The target is a nucleotidyltransferase domain-containing protein from the TACK group.

Target sequence: MKISYHRVSVEDVSRKLREILSGIAGVKIAVLFGSVLRRNIVRDLDVGIVMEPEPDLKELIKVSNAIEDELGIPVDLVPLRRTPPKLRLKALSSGRRLVVRDQMLYAFLLSEALSETVDVDLKLKYMHAKF

Starting binder sequence: SEKEVEKLLKILGKMVKKAVKSDLDPKIIIDIIGRLIEVFFEGKDIDEDIEKLKKELLENKDDEEKLKELIRDFVYKYN

In silico complex, binder last:
């Protein structure tokens, strides 16, 4: 069994991903996040995505495979509307922007992810204080 | 557009309120505010000014009305 590693430039993969994802009309937001932002040797690329209409798993796999075929690197498409709010917050706040077709949607999703993350932290503190 | 600016300022105002009321490190929320402004004004040469804004926001982290004023002035300057 062979483990594949890819040496990448964030600039090069971002440019290629922008070109590919910009050609897909339903993609409203895409960000590159995860280990590629910190390292230049990776097993795959993490791409947070918002599509309209919201894709089912079959469509996510189809789009992911089409990107992998063209890029030569495995891509993990993460549907940001359905991720936990802490991960969504990190992707939108720190991710490298690839596609932003709806700036107000971006602002709304980031703001709501922050609010949801803060609300969870307050609930945990309240429960802890009761003990 | 003017409608979009008003919506952005409403969203940013809610974030300012959370920054003042929550126990989170205010730098985290200020960086997120800066991120939203960068997204809204992408393509404009604002990098130096936005870093200055983030420093001013941090210096006034406990004054909700001053934070809102600084953000509003910045957004309208570049609109």
């Amino acid at each position: 069994m062979k483990i594949s590693y890819h040496r990448v430039s964030v600039e090069d993969v971002s440019r290629k991903l922008r070109e590919i994802l910009s050609g897909i009309a339903g993609v409203k937001i895409a960000v590159l996040f995860g280990s590629v932002l910190r390292r230049n040797i990776v097993r795959d690329l993490d791409v947070g995505i918002v599509m309209e209409p919201e894709p089912d798993l079959k469509e996510l796999i189809k789009v992911s495979n089409a990107i992998e075929d063209e890029l030569g690197i495995p891509v993990d498409l993460v549907p940001l509307r359905r991720t936990p709010p802490k991960l969504r917050l990190k992707a939108l706040s720190s991710g490298r922007r690839l596609v932003v077709r709806d700036q107000m949607l971006y602002a709304f999703l980031l703001s709501e992810a922050l609010s949801e993350t803060v609300d969870v932290d307050l609930k945990l503190k309240y429960m802890h204080a009761k003990f | 557009s003017e409608k979009e600016v008003e919506k952005l300022l409403k969203i940013l105002g809610k974030m300012v309120k959370k920054a003042v009321k929550s126990d989170l490190d205010p730098k985290i929320i200020i960086d997120i505010i800066g991120r939203l402004i960068e997204v809204f004004f992408e393509g404009k040469d604002i990098d130096e000014d936005i870093e200055k804004l983030k420093k001013e926001l941090l210096e006034n982290k406990d004054d909700e009305e001053k934070l809102k004023e600084l953000i509003r002035d910045f957004v309208y300057k570049y609109n």

All structures and outcomes described here come from computational predictions of the binding interface, not from measurements.

## Variant 1: I11D and F40Y

In the binder's first helix, I11 rests against target A107. In its second, F40 grazes target Q103 and M104. With I11D and F40Y, the binder is expected to bind far less tightly. No reliable complex emerges, plausibly because aspartate brings a charge to a nonpolar contact. The starting design remains the running best.

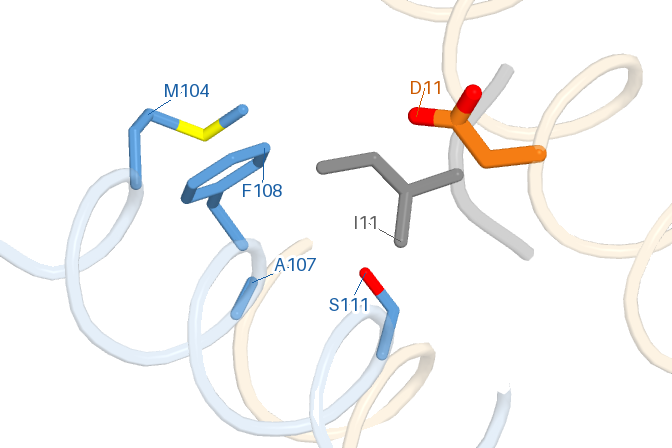
I11D beside target M104, A107, F108 and S111, with the old side chain gray, the new one orange and target residues blue. The close-ups each come from a single predicted structure, whose polar contacts are dashed; the text follows the consensus of the predictions, so the two can differ.

## Variant 2: L8A and E42P

Binder L8, in helix 1, brushes target M104, while loop residue E42 forms a salt bridge with target R97. Per the model, L8A with E42P probably impairs recognition severely. The binder finds no convincing placement. Alanine removes hydrophobic bulk, and proline removes the charge while constraining the backbone, so either could be responsible. Both edits are dropped.

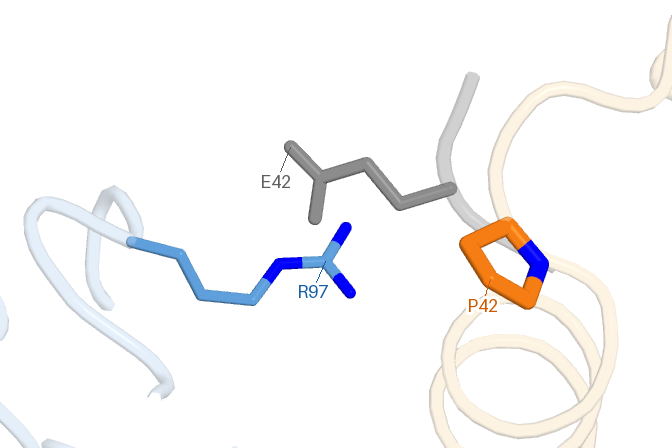
E42P beside target R97.

## Variant 3: M15Q and V39F

Binder M15, in helix 1, lies against target S111 and L114. Binder V39, in helix 2, contacts target R97, Q103 and Y106. After M15Q and V39F, the binder is predicted to show a large loss in affinity. Its position becomes uncertain. Glutamine may suit the leucine contact poorly, and a rigid ring may crowd valine's site. Neither edit is kept.

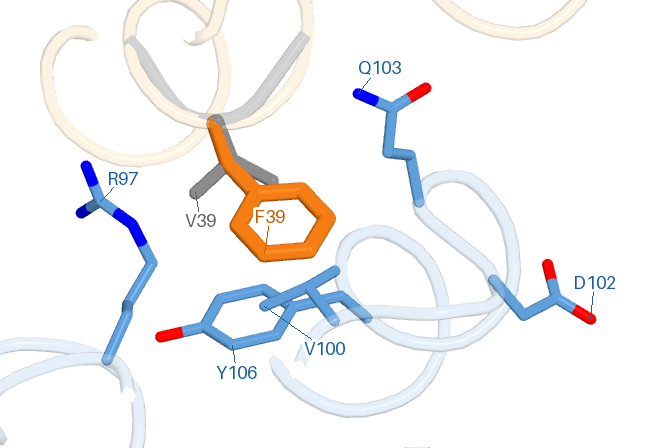
V39F near target R97, V100, Q103 and Y106, with the variant overlaid on the earlier design's pose.

## Variant 4: K7M and F40Y

Binder K7, in helix 1, only skims target M104, as does F40. With K7M and F40Y, the binder is expected to bind more tightly. Both new side chains settle against M104, joined by binder E4 and L8, and binder I11 reaches target F108. Fuller burial of this exposed methionine probably outweighs a lost backbone hydrogen bond between binder V39 and target Q103.

This variant becomes the running best. Since it shares F40Y with variant 1, I11D is the likelier cause of that earlier loss.

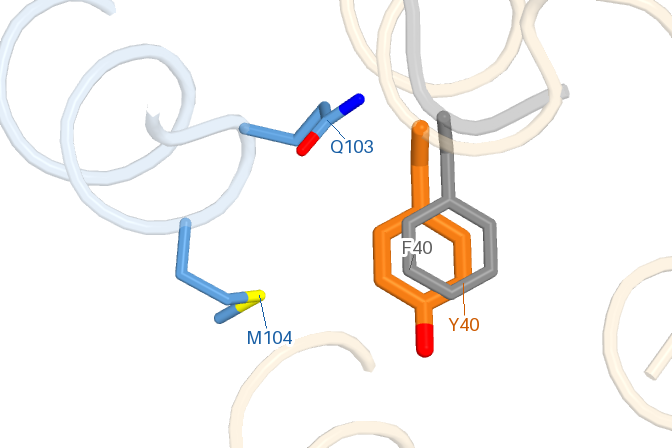
F40Y beside target Q103 and M104.

## Variant 5: E4V and L24M

Binder E4, early in helix 1, leans on target M104, and loop residue L24 lightly touches target V118 and D121. Per the model, E4V with L24M probably weakens recognition greatly. Binder M24 meets target L114 and V118, but V4 makes no lasting contact. Binder L8 also leaves M104, and I11 leaves target A107 and F108, suggesting that helix 1 shifts out of place. The pair is discarded.

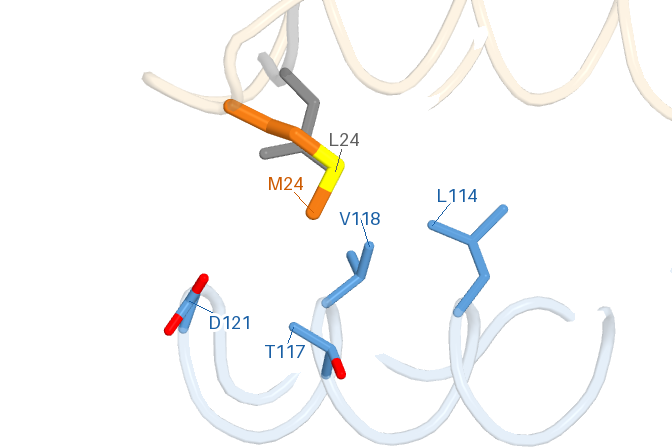
L24M among target L114, T117, V118 and D121.

## Variant 6: K18D and R35M

Binder K18, in helix 1, contacts target S115 and pairs with target D119. Binder R35, in helix 2, hydrogen-bonds to target Y106 and the backbone of L92, S93 and G95, close to the positive R97. After K18D and R35M, the binder's predicted affinity roughly matches the running best.

Binder D18 still touches S115, K21 takes over the salt bridge to D119, and M35 rests on S93 and Y106. New packing and relief from charge repulsion may offset the lost hydrogen bonds. The running best is unchanged.

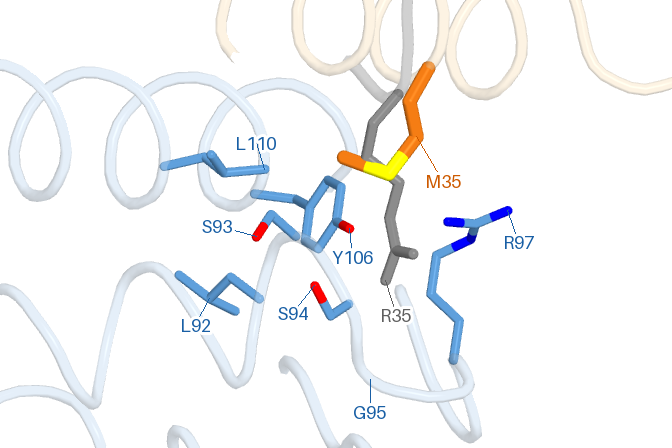
R35M among target L92, S93, G95, R97 and Y106.

## Variant 7: L8F and L36K

Binder L8 sits against target M104, and L36, in helix 2, against target A107. With L8F and L36K, the binder is expected to bind much less tightly. No dependable arrangement is found. Burying lysine's charge against alanine is probably costly, though the bulkier phenylalanine could also contribute. Both edits are set aside.

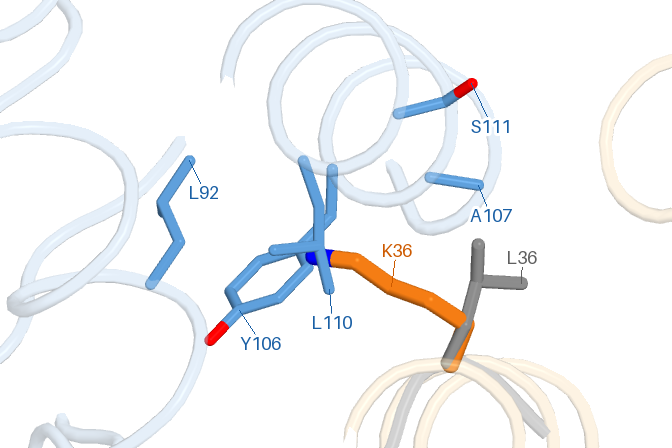
L36K near target Y106, A107, L110 and S111, with the variant overlaid on the earlier design's pose.

## Variant 8: I11Y and R35Y

Binder I11 contacts target A107 and F108, while R35 holds its hydrogen bonds around target S93 and Y106. Per the model, I11Y with R35Y probably damages recognition badly. The complex is poorly defined. Variant 6 suggests that arginine is replaceable, so a lack of room for one or both rings is a reasonable explanation. Neither edit carries forward.

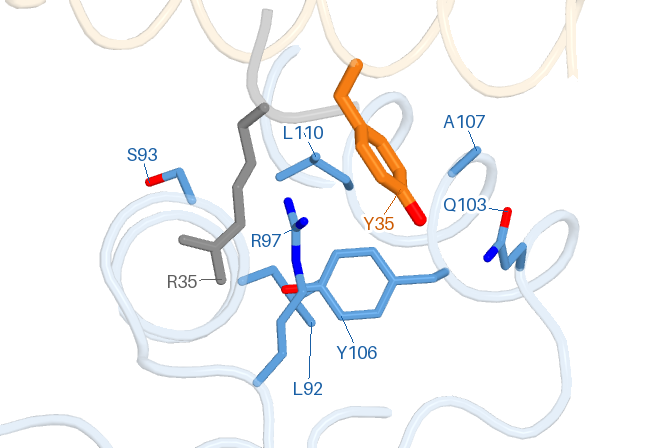
R35Y among target L92, S93, R97, Y106 and L110.

## Variant 9: I11L and K14W

Binder I11 lies on target A107 and F108, and one turn along, K14 forms a salt bridge with target E112. After I11L and K14W, the binder is predicted to lose affinity relative to the running best.

Binder L11 keeps both partners, and W14 spreads over target S111, L114 and S115. However, the salt bridge disappears, binder K18 leaves S115, and binder I29 leaves L114. Tryptophan may displace useful neighbors as it adds contacts of its own. The pair is not retained.

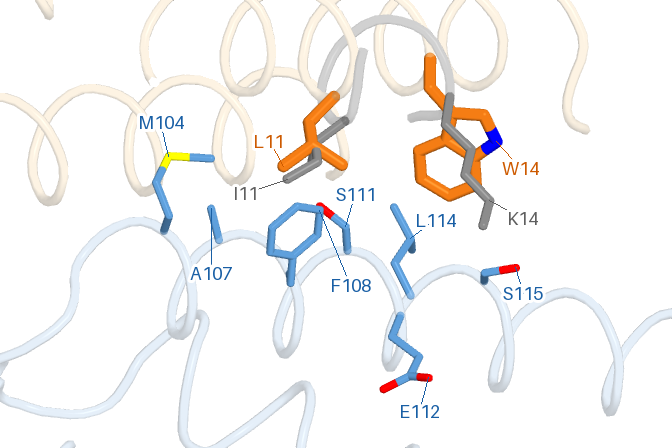
I11L and K14W along target A107, F108, S111, E112, L114 and S115.

## Variant 10: L36A and E42Q

Binder L36 presses against target A107, while E42 now only grazes target R97. With L36A and E42Q, the binder is expected to bind far more tightly.

Binder A36 keeps the A107 contact, and Q42 rests on target Q103 and hydrogen-bonds to the backbone of target V100. Binder I11 gains target M104 as E4 and Y40 release it, and R35 reaches target L110. Alanine may let the helices sit closer, while glutamine's amide can donate a hydrogen bond that glutamate cannot. Their separate contributions are unknown. This variant becomes the running best.

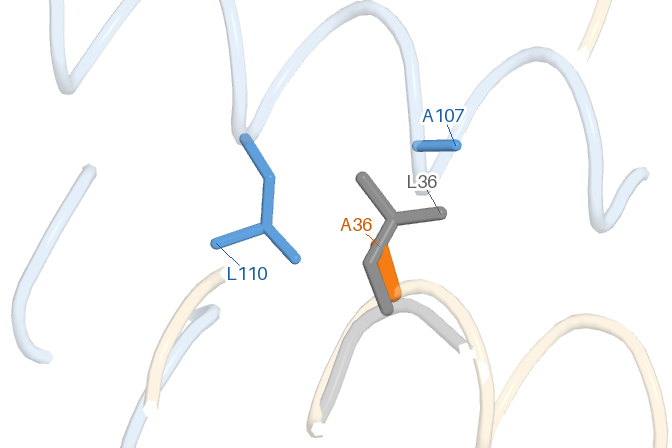
L36A beside target A107 and L110.

## Variant 11: L24V and E38R

Binder L24 contacts target V118, and E38, in helix 2, skims target R97. Per the model, L24V with E38R probably leaves recognition intact. The shorter V24 just reaches V118, and R38 remains only loosely near R97. Both positions seem peripheral, which would explain why even a charge reversal matters little. The running best stands.

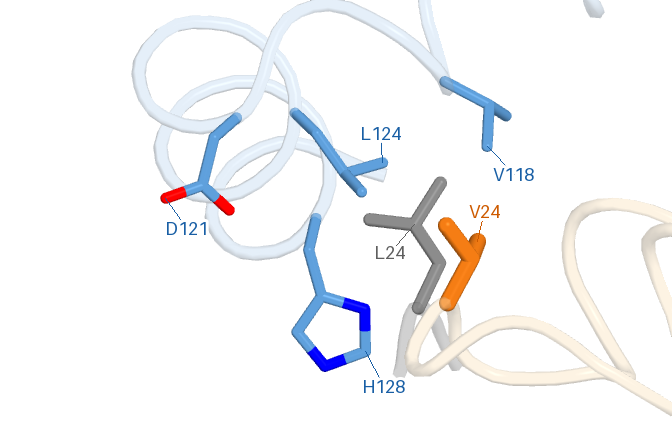
L24V near target V118, D121, L124 and H128.

## Variant 12: E4D and M7E

Binder E4 brushes target M104, and M7 lies against it. After E4D and M7E, the binder is predicted to hold about the same affinity. Binder D4 stays marginal, while E7 preserves the M104 contact, perhaps through the nonpolar part of its side chain. Methionine thus appears dispensable at position 7 in this design. Neither edit is adopted.

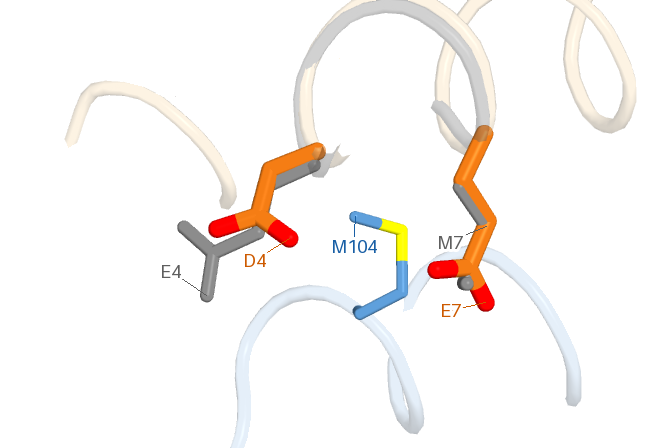
M7E and E4D beside target M104.

## Variant 13: D23E and E38W

Binder loop residue D23 forms a salt bridge with target K125, and E38 has only slight contact with target R97. With D23E and E38W, the binder is expected to bind about as tightly. Binder E23 keeps the bridge and adds packing against K125. Binder W38 covers R97, but V39 loses that contact, so the ring may merely substitute for its neighbor. The running best stays.

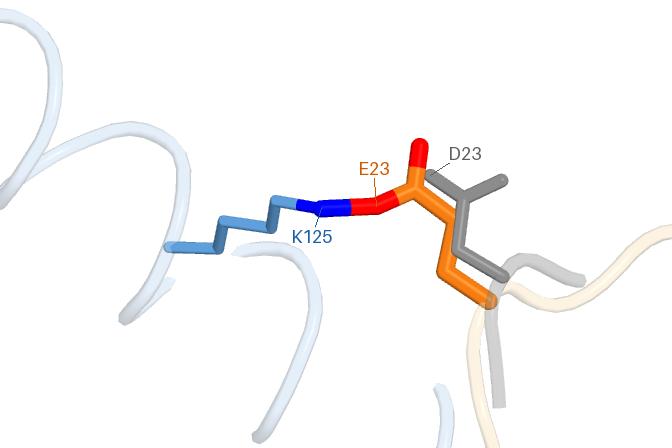
D23E beside target K125.

## Variant 14: L8M and M15A

Binder L8 contacts target M104, and M15 spans target S111 and L114. Per the model, L8M with M15A probably impairs recognition sharply. Binder M8 reaches M104 and target A107, but I11 loses A107, and A15 hardly reaches L114. Alanine likely leaves a gap that new contacts elsewhere cannot repay, consistent with variant 3, which also removes M15. Both edits are dropped.

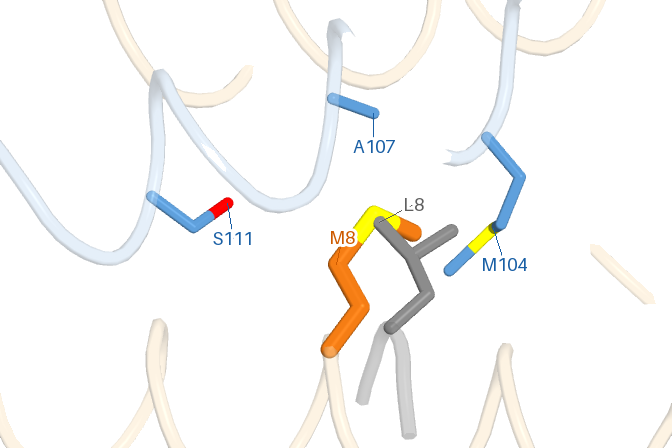
L8M near target M104, A107 and S111, with the old binder overlaid on the new pose.

## Variant 15: V39M and Q42I

Binder V39 touches target R97, Q103 and Y106, while Q42 contacts Q103 and hydrogen-bonds to the target's V100 backbone. After V39M and Q42I, predicted affinity is about level with the running best. Binder M39 keeps R97 and Y106, and I42 lies against R97 and V100. Nonpolar packing apparently can stand in for the hydrogen bond. The pair is not carried forward.

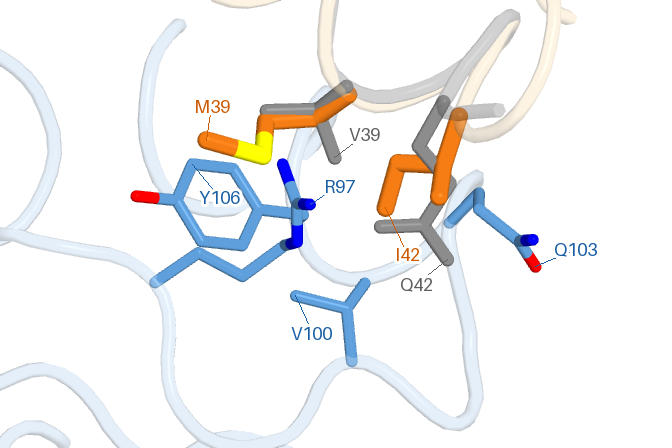
V39M and Q42I among target R97, V100, Q103 and Y106.

## Variant 16: I32T and V39Y

In binder helix 2, I32 contacts target L89, and V39 meets target R97, Q103 and Y106. With I32T and V39Y, the binder is expected to bind less tightly. Binder T32 touches target L110 instead, and Y39 trades Q103 for target V100. Binder R35 loses its hydrogen bond to Y106. The smaller, polar threonine may pack less well, or the ring may disturb R35. Neither edit is kept.

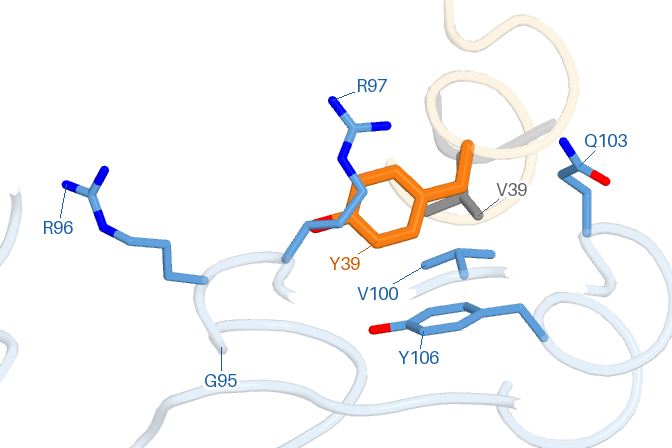
V39Y among target G95, R97, V100, Q103 and Y106.

## The overall best

Variant 10 is the overall best, carrying K7M, F40Y, L36A and E42Q. Its modelled interface is confident, and it is predicted to bind far more tightly than the starting design.

Final binder sequence: SEKEVEMLLKILGKMVKKAVKSDLDPKIIIDIIGRAIEVYFQGKDIDEDIEKLKKELLENKDDEEKLKELIRDFVYKYN

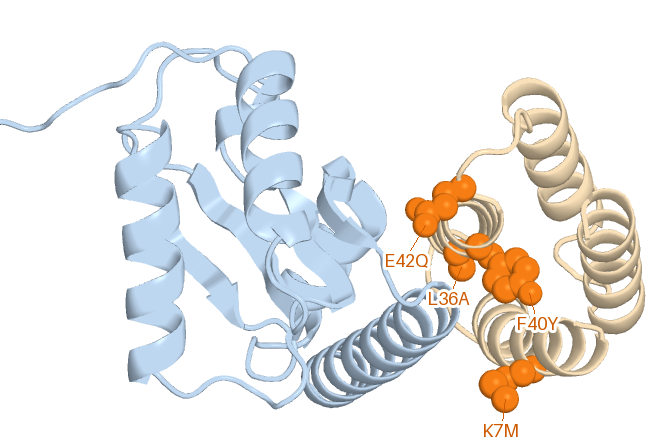
The final complex, with the target pale blue, the binder pale orange and side chains that differ from the start as orange spheres.

The predictions favor a nonpolar core along the target helix bearing M104, A107, F108 and L114. Binder L8, I11 and M15 supply medium-sized aliphatic side chains, supported by I29 and by I32 against target L89. Position 36 does best with a small alanine facing A107. Because edits come in pairs, these preferences remain inferences.

Around that core, the favored design pairs binder K14, K18 and D23 with target E112, D119 and K125. Binder positions 35 and 42 accept either hydrogen bonding (arginine and glutamine, respectively) or nonpolar packing (methionine and isoleucine). Position 39 accepts valine or methionine, and positions 7 and 38 appear permissive.

The predictions argue against charges at binder positions 11 and 36, small or polar replacements at 15 and 32, and aromatic rings at 8, 11, 14, 35 and 39. Above all, they favor edits that leave the core seated over those that add contacts at its expense.